# Substitutions in a minibinder against a DUF4178 domain-containing protein

The target is a DUF4178 domain-containing protein from Propionibacteriaceae.

Target sequence: MAIPYLHPGVQFSYQGNPYTVAGTVWLNEDGDTWTEHKATGGPQPIWFTVEDDEVTRWTQRPDLAASLTPGARSVTADDGTFRLTESGTASYTAQGDTDTNPSGTVDYHDYSSPDGARLSFERFDGRGWEVATGRPVRPEEFGGLR

Starting minibinder, 69 residues: MFIEARARREDAPELARRILAAVAERLGLEPSDYEVQTYRQPDGHFYLLMVAGRLLVVLVIEFADPDDQ

A model of the two together, with the target as the first chain:
Amino acid sequence: MAIPYLHPGVQFSYQGNPYTVAGTVWLNEDGDTWTEHKATGGPQPIWFTVEDDEVTRWTQRPDLAASLTPGARSVTADDGTFRLTESGTASYTAQGDTDTNPSGTVDYHDYSSPDGARLSFERFDGRGWEVATGRPVRPEEFGGLR
Amino acid sequence: MFIEARARREDAPELARRILAAVAERLGLEPSDYEVQTYRQPDGHFYLLMVAGRLLVVLVIEFADPDDQ
């Protein structure tokens, strides 16, 4: 099993559900680059980020957006404590269904927990803060279409 | 415009330059008219051809695995 090379239109199976990459966001912060991919077709959309050799899956958490403080040194959610690991602003370009403008800037605050869980705040183009939680993925979570 | 290709990792930058130069020429673009952004991934690269901040071409090069398909 292998993690698929994610880009717009790729079809893959993830945890027993078929998905298609509906859109991709390419991000750049002072030469550091990563991508974010919206996958659709399963019970709900899943976002995947790819940075270097690490792929992380994300689920949007509008339930957390009003209760957490973006940029705090730590935040508490899902019975866990997340500590701030990185903050910044990146430029982005998007293609497909990404719920963003075609290009712009995004502010972010990224968090990790000791058990490897992730939490992120993102604010596209100075709009409201959005929250997601996630975790790194493993190749065995993927497979061919069923 | 969306273009896919496969190449060995070491060949991808040169192949991308050749493909994008050919596409730019067909679009009537001079080298000073556009910018190419590169996004590196474990299994391939993305090359984005931008004109005045707008994305015109996405080139995806997936790295070939010559030993084990």
């Amino acid at each position: 099993m292998a993690i698929p090379y994610l880009h717009p239109g790729v079809q893959f199976s993830y945890q027993g559900n078929p998905y298609t990459v509906a859109g991709t966001v390419w991000l750049n912060e002072d030469g550091d680059t990563w991508t974010e991919h919206k996958a659709t077709g399963g019970p709900q959309p899943i976002w995947f980020t790819v940075e270097d050799d690490e792929v992380t899956r994300w689920t949007q958490r509008p339930d957390l957006a009003a209760s957490l403080t973006p940029g705090a040194r730590s935040v508490t959610a899902d019975d866990g404590t997340f500590r701030l690991t990185e903050s910044g602003t990146a430029s982005y370009t998007a293609q497909g269904d990404t719920d963003t403008n075609p290009s712009g800037t995004v502010d972010y605050h990224d968090y990790s927990s000791p058990d490897g869980a992730r939490l992120s705040f993102e604010r596209f183009d100075g709009r409201g803060w959005e929250v997601a939680t996630g975790r790194p993925v493993r190749p065995e979570e993927f497979g061919g279409l069923r | 415009m969306f273009i896919e290709a496969r190449a060995r990792r070491e060949d991808a930058p040169e192949l991308a330059r050749r493909i994008l130069a050919a596409v730019a020429e067909r679009l009537g673009l001079e080298p000073s008219d556009y910018e190419v952004q590169t996004y590196r991934q474990p299994d391939g690269h993305f090359y984005l051809l931008m004109v005045a901040g707008r994305l015109l071409v996405v080139l995806v090069i997936e790295f070939a695995d010559p030993d084990d398909q």

All structures and changes in binding described here are computed predictions, not measurements.

## Round 1: D43F and E62M

The binder's D43, in a loop, and E62, on strand 4, both rest against the target's Y5, and both become hydrophobic. The variant ranks lower than the starting design, which remains the incumbent. No reliable binding pose emerges. The surroundings of Y5 may be too exposed to reward extra nonpolar surface, though the effects of the two substitutions cannot be separated.

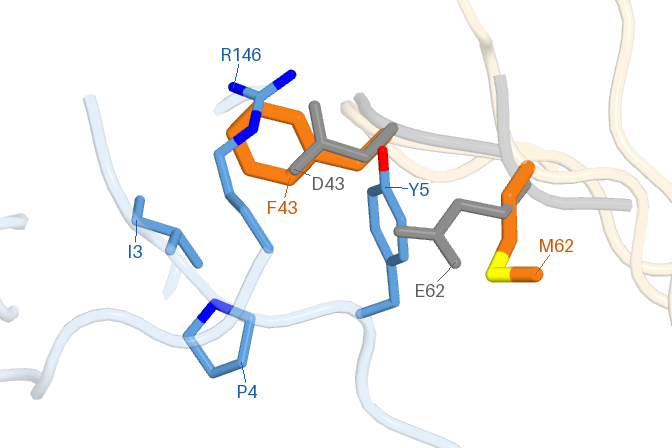
D43F and E62M near target I3, P4, Y5 and R146, with old side chains in gray, new ones in orange and target residues in blue. The close-ups each come from a single predicted structure, whose polar contacts are dashed; only those that persist from model to model count as bonds in the text.

## Round 2: R40K and L48Y

On binder strand 2, R40 only grazes the target's T33, while L48 on strand 3 sits against target W26 and T93. Predicted affinity falls sharply, and the pair is dropped. The model cannot place this variant with confidence. Since lysine preserves the charge at a peripheral site, crowding by the tyrosine is the likelier cause, although it is not tested alone.

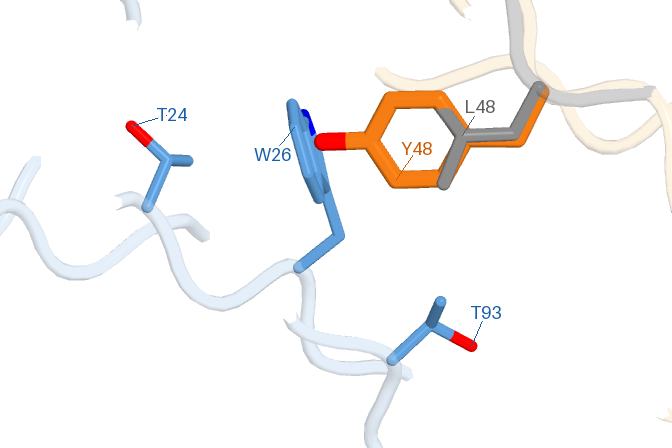
L48Y overlaid on the incumbent's pose, beside target T24, W26 and T93.

## Round 3: L55H

Histidine replaces L55, a residue on binder strand 4 that touches the target's T93. The design comes out behind in the prediction and is set aside. Its pose is uncertain, but a plausible reading is that leucine suits the methyl group of threonine better than a rigid, polar ring does.

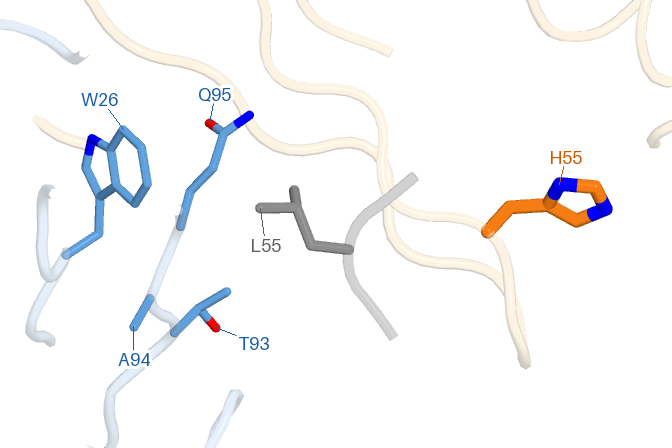
L55H overlaid on the incumbent's pose, with target W26, T93, A94 and Q95.

## Round 4: H45R

H45, on binder strand 3, makes a backbone hydrogen bond to the target's Y5. With arginine here, the modelled interaction gets weaker, so histidine stays.

R45 has no lasting contact with the target. Binder Q41 also loses target V50, and binder F46 loses Y5. In exchange, binder R40 forms a salt bridge with target D52, binder D43 makes a backbone hydrogen bond to Y5, and binder L55 reaches target W26. A side chain can apparently influence a backbone contact, and the gains seem not to cover the losses.

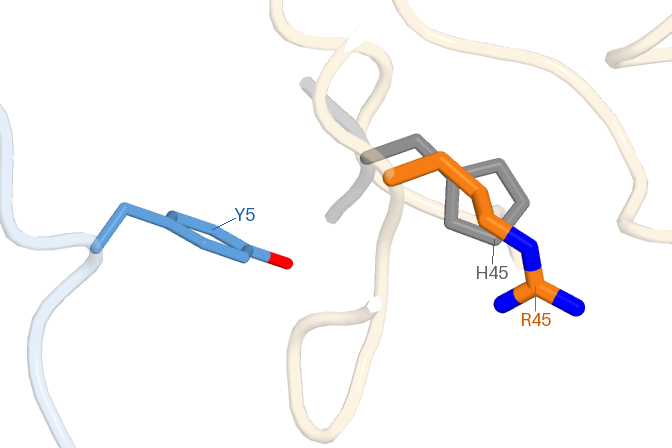
H45R beside target Y5.

## Round 5: Y39L and P42V

The binder's Y39, on strand 2, lies across target W26, L27 and T33, and its loop residue P42 meets target D52 and D53. This pair ranks far lower and is discarded. No dependable pose is found. Leucine lacks the broad aromatic face of tyrosine, and valine lacks proline's restraint on the backbone, so either loss could matter.

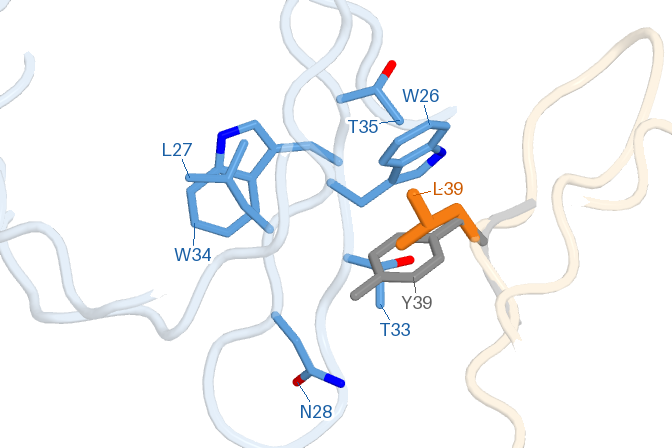
Y39L superimposed on the incumbent's pose, among target W26, L27, T33 and T35.

## Round 6: Q41E

Q41, on binder strand 2, contacts the target's Y5 and V50 and hydrogen-bonds to its T35. Glutamate, although nearly identical in shape, is expected to reduce affinity greatly, and Q41 is retained. The variant's placement is unresolved, so the explanation rests on chemistry: glutamate gives up the amide's hydrogen-bond donor and may bury a negative charge near target D52.

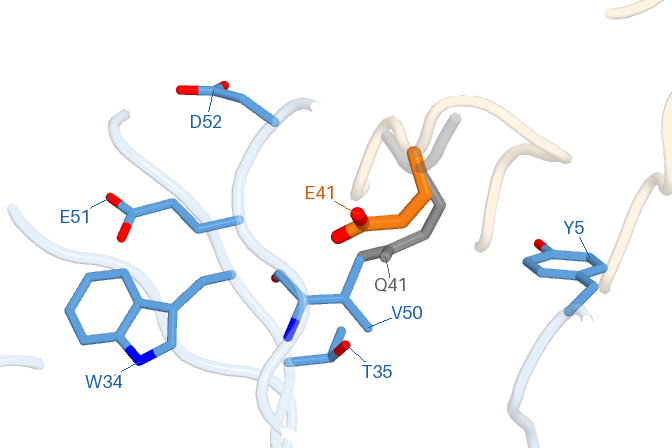
Q41E superimposed on the incumbent's pose, near target Y5, T35, V50 and D52.

## Round 7: L48M and G53Y

Methionine replaces binder L48, which leans on target W26 and T93, and tyrosine replaces the binder's loop residue G53, which just brushes target S103. The modelled interaction gets much weaker, and neither substitution is kept. There is no trustworthy pose to inspect. Methionine may fit less snugly than leucine, or the loop may need a conformation that only glycine adopts easily.

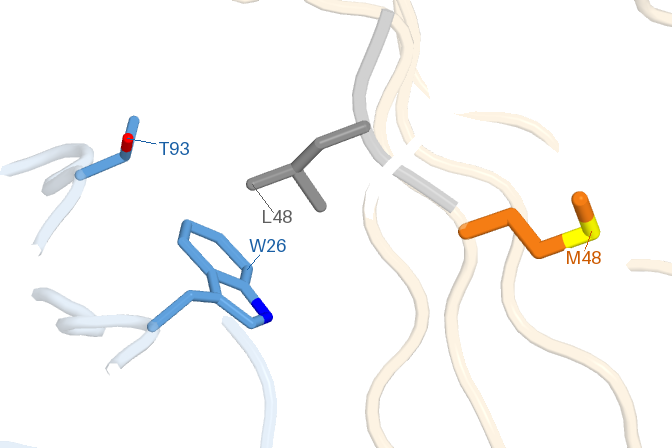
L48M laid over the incumbent's pose, next to target W26 and T93.

## Round 8: V60L and E62F

Both substitutions fall on binder strand 4, where V60 touches target Y5 and H7, and E62 touches Y5. The variant comes out far behind in the prediction, leaving the incumbent in place. The model settles on no clear arrangement. Added bulk could crowd the target loop that carries Y5 and H7, but neither substitution can be singled out.

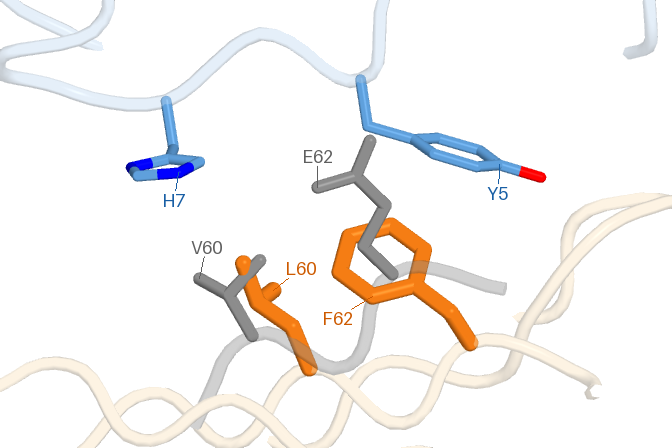
V60L and E62F beside target Y5 and H7.

## Round 9: Y39V

Binder Y39, whose ring covers target W26, L27 and T33, now changes alone, to valine. Predicted affinity falls steeply, and the tyrosine stays. Although the new contacts cannot be read reliably, a short, branched side chain probably cannot span this patch. Loss of the ring may therefore have contributed in round 5 as well.

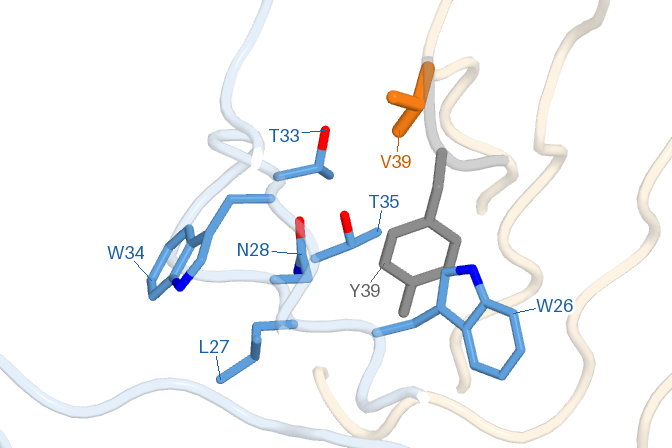
Y39V among target W26, L27, T33 and T35.

## Round 10: D43P and M50R

The binder's loop residue D43 lies against target Y5, and M50 on strand 3 lies against target T93. With proline and arginine in their places, the design ranks about the same, and the incumbent holds.

P43 still touches Y5, and R50 hydrogen-bonds to T93. Binder Q41 gains packing against target W34 and T35, and binder G44 gains a backbone hydrogen bond to Y5, while binder P42 loses target D53. The pair seems tolerated, but its new contacts bring no net predicted benefit.

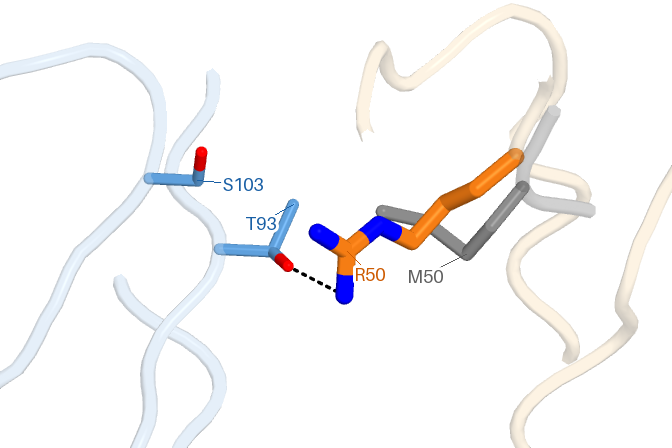
M50R near target T93 and S103.

## Round 11: P42H and L48M

Binder P42, next to target D52 and D53, becomes histidine, and binder L48, against target W26 and T93, becomes methionine. The combination is expected to reduce affinity and is not adopted. It yields no convincing pose. A looser loop or poorer packing at W26 could be responsible, but neither position has been changed on its own.

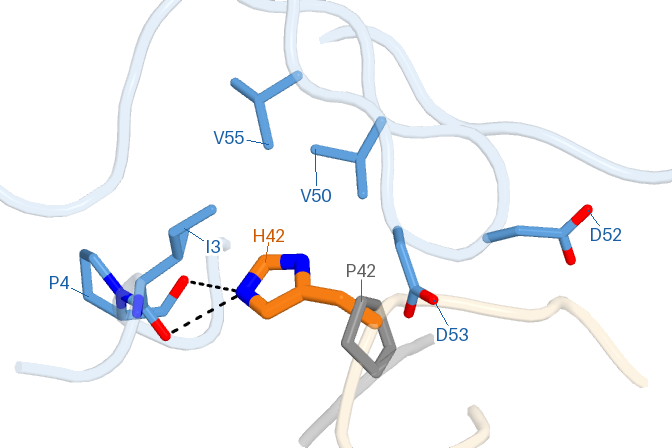
P42H with target I3, P4, V50, D52 and D53.

## Round 12: Y39F and G44F

Phenylalanine replaces both binder Y39, which covers target W26, L27 and T33, and binder G44, which skims target Y5 from strand 3. The variant ranks lower, so the starting design is still the incumbent. The binding geometry is uncertain. Removing the hydroxyl may carry a cost, as may placing a large ring where glycine follows a loop.

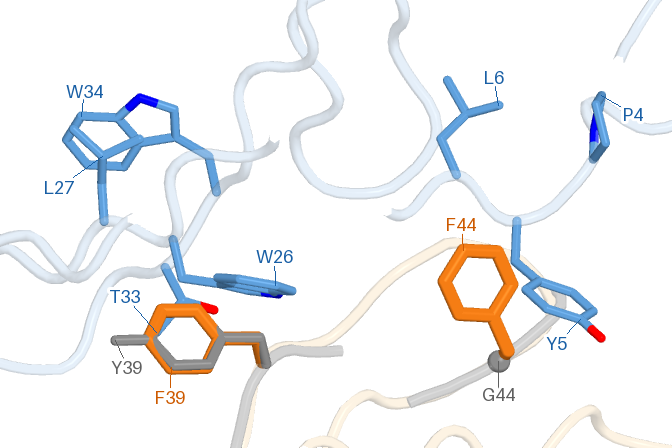
Y39F and G44F with target Y5, L6, W26, L27 and T33.

## Round 13: F2Y

F2, on binder strand 1, rests against the target's H7 and P8, and tyrosine adds a hydroxyl to its ring. Predicted affinity rises, and this variant becomes the incumbent. Y2 keeps the packing against P8 while hydrogen-bonding to H7 and to the backbone of P8. The gain likely comes from adding polar partners while preserving the contact between ring and proline.

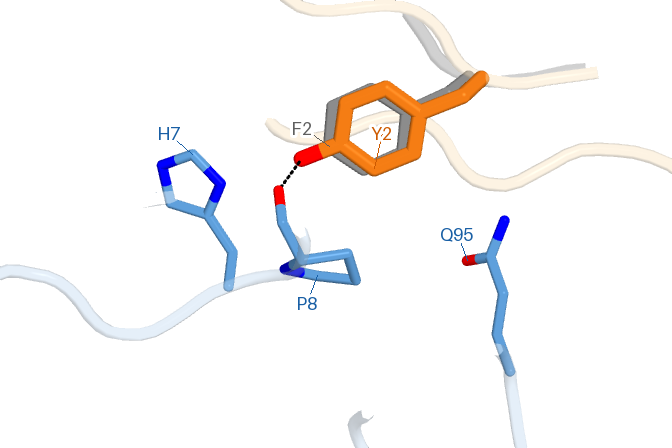
F2Y beside target H7, P8 and Q95.

## Round 14: Y39F

In the new incumbent, binder Y39 still lies over target W26, L27 and T33, and this substitution removes only its hydroxyl. The design comes out behind in the prediction and is not carried forward. F39 touches the same target residues as the tyrosine, so the contacts do not explain the difference.

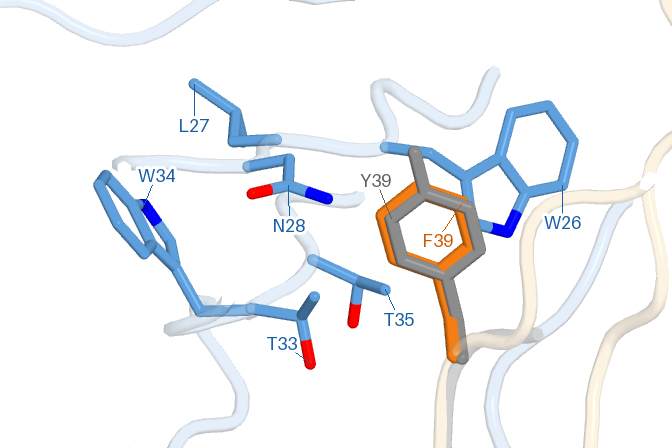
Y39F against target W26, L27, T33 and T35.

## Round 15: L48Q and I61M

Glutamine replaces binder L48 beside target W26 and T93, and methionine replaces I61, which has only a glancing contact with target Y5 from binder strand 4. The modelled interaction gets weaker, and both are dropped.

Q48 stays against W26 and hydrogen-bonds to T93, while M61 makes a backbone hydrogen bond to Y5. However, binder M50 loses T93, and binder Y2 loses its bond to the target's P8 backbone as it gains contact with target Q95. The new hydrogen bonds may not repay the cost of taking an amide out of water, but I61M could also account for the result.

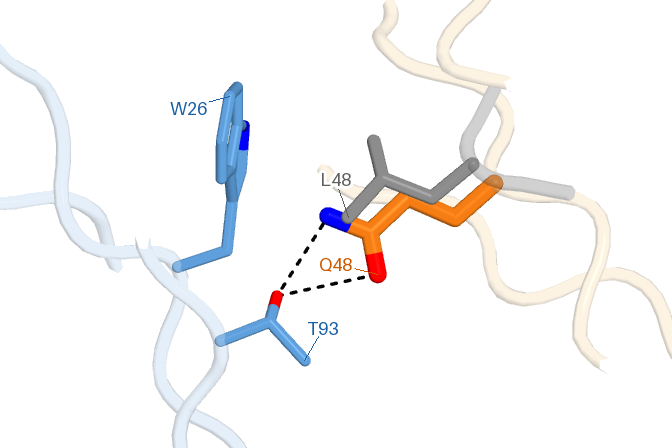
L48Q next to target W26 and T93.

## Round 16: I61M

Binder I61, at the fringe of target Y5, now becomes methionine by itself. Predicted affinity falls, and isoleucine is retained.

M61 makes no consistent target contact. Binder Y2 gains packing against target H7 but loses its bond to the P8 backbone, and binder Q41 loses the hydrogen bonds it makes in the incumbent to the target's L6 backbone and H37. The effect thus appears indirect, perhaps because β-branched isoleucine supports the strand better. It also means that round 15 cannot be blamed on L48Q alone.

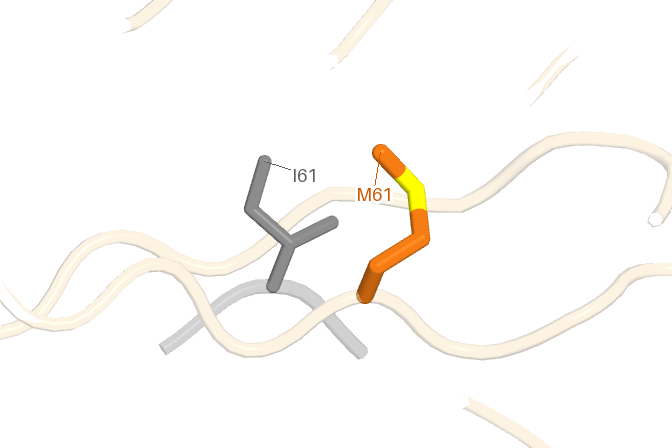
I61M on the binder, with no target residue close enough to be drawn.

## Round 17: F46T

F46, on binder strand 3, spreads its ring among target Y5, H7, W26 and T35. Threonine is much smaller and carries a hydroxyl. The variant comes out ahead in the prediction and takes over as the incumbent, now carrying F2Y and F46T.

T46 keeps contact with W26 and hydrogen-bonds to Y5 through both backbone and side chain. Binder Q41 gains packing against target L6 but loses its bond to target H37, and binder D43 leaves Y5. The smaller residue plausibly lets the strand settle against the target loop, with well-placed hydrogen bonds outweighing the lost ring contacts.

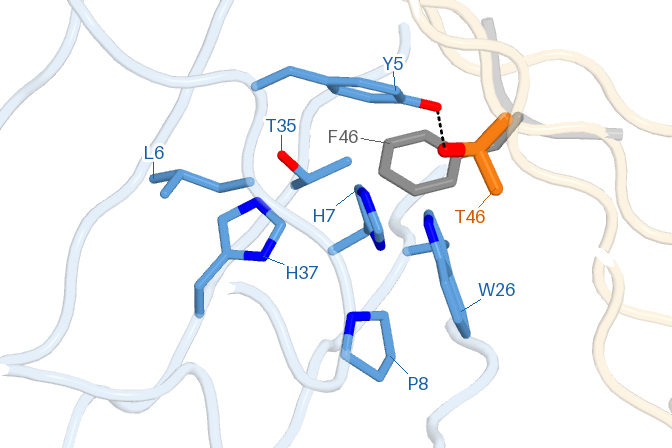
F46T among target Y5, L6, H7, W26, T35 and H37.

## Round 18: Y2F and Y39F

Two binder tyrosines lose their hydroxyls. Y2 rests on target P8 and hydrogen-bonds to H7 and the P8 backbone, while Y39 now covers target W26, L27, T33 and T35. The pair is expected to enhance affinity, and the variant becomes the incumbent.

F2 retains only the packing against P8, and F39 touches the same residues as before, so the contacts offer no clear reason for the gain. Rounds 13 and 14 favor tyrosine at each position, but both have phenylalanine at binder position 46. T46 may alter the fit enough to change those preferences, or the two substitutions may act jointly. Neither can be credited alone.

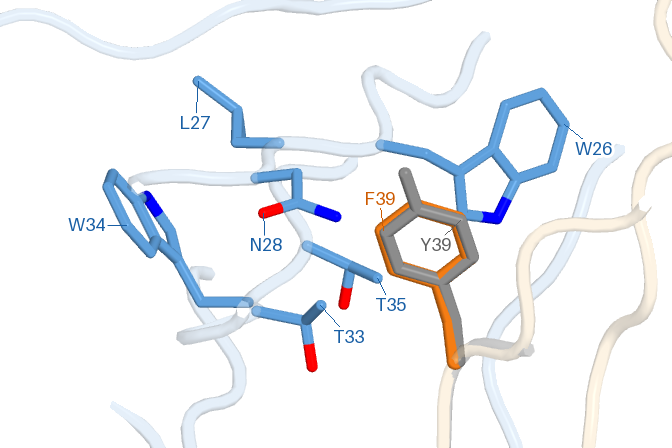
Y39F with target W26, L27, N28, T33, W34 and T35.

## Round 19: R40H

Histidine replaces R40 on binder strand 2, which has no persistent target contact in the incumbent. Predicted affinity is essentially unchanged, and arginine stays. H40 only brushes the target's D52, consistent with a position that contributes little to this interface.

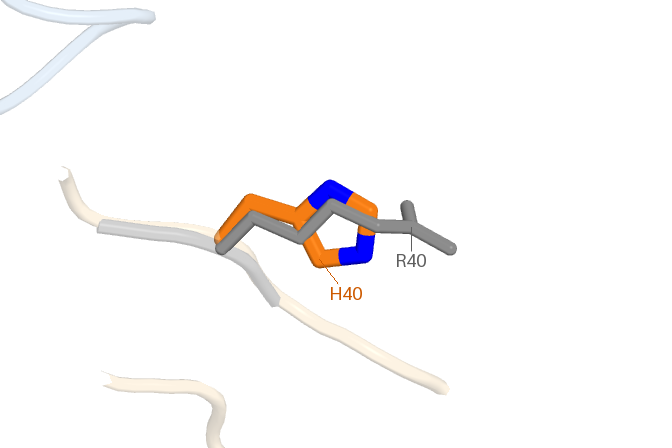
R40H on the binder, with no target residue near enough to be shown.

## The final design

The best design overall is the incumbent from round 18: MFIEARARREDAPELARRILAAVAERLGLEPSDYEVQTFRQPDGHTYLLMVAGRLLVVLVIEFADPDDQ

Because position 2 has returned to phenylalanine, it differs from the start only by Y39F and F46T. It ranks far higher than the starting design, and its interface is predicted with confidence.

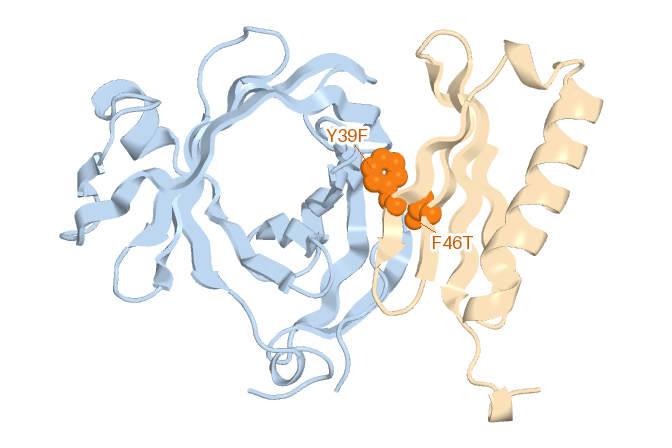
The final complex, with the target in pale blue, the binder in pale orange and the Y39F and F46T side chains as orange spheres.

## What this target wants from a binder

The predictions favor a binder whose strands engage two neighboring parts of the target: the loop from Y5 to P8, and the strand surface around W26 and T93.

Along the target loop, they favor compact residues and well-placed polar groups. Binder T46 hydrogen-bonds to target Y5 and outranks a large aromatic ring. Binder H45 adds a backbone bond to Y5 that arginine fails to keep. Binder Q41 fits against target Y5, L6 and V50 and bonds to the L6 backbone, and its neutral amide is strongly preferred to an acid. Binder V60 and E62 complete the contact with Y5, while a ring at binder position 2 rests on target P8.

On the strand surface, the predictions favor mostly nonpolar side chains. Binder position 39 does best with an aromatic ring across target W26, L27, T33 and T35. Here, as at position 2, the choice between phenylalanine and tyrosine appears to depend on the rest of the design. Binder L48, M50, L55 and V58 cover the W26 and T93 patch, although arginine is tolerated at position 50 when paired with D43P.

The clearest binder substitutions to avoid, each unfavorable on its own in the predictions, are Y39V and Q41E, followed by H45R, L55H and I61M. Replacing P42 or L48, putting large rings in place of G44 or G53, and adding hydrophobic bulk around target Y5 also accompany lower rankings, but that evidence comes only from paired substitutions and is less certain.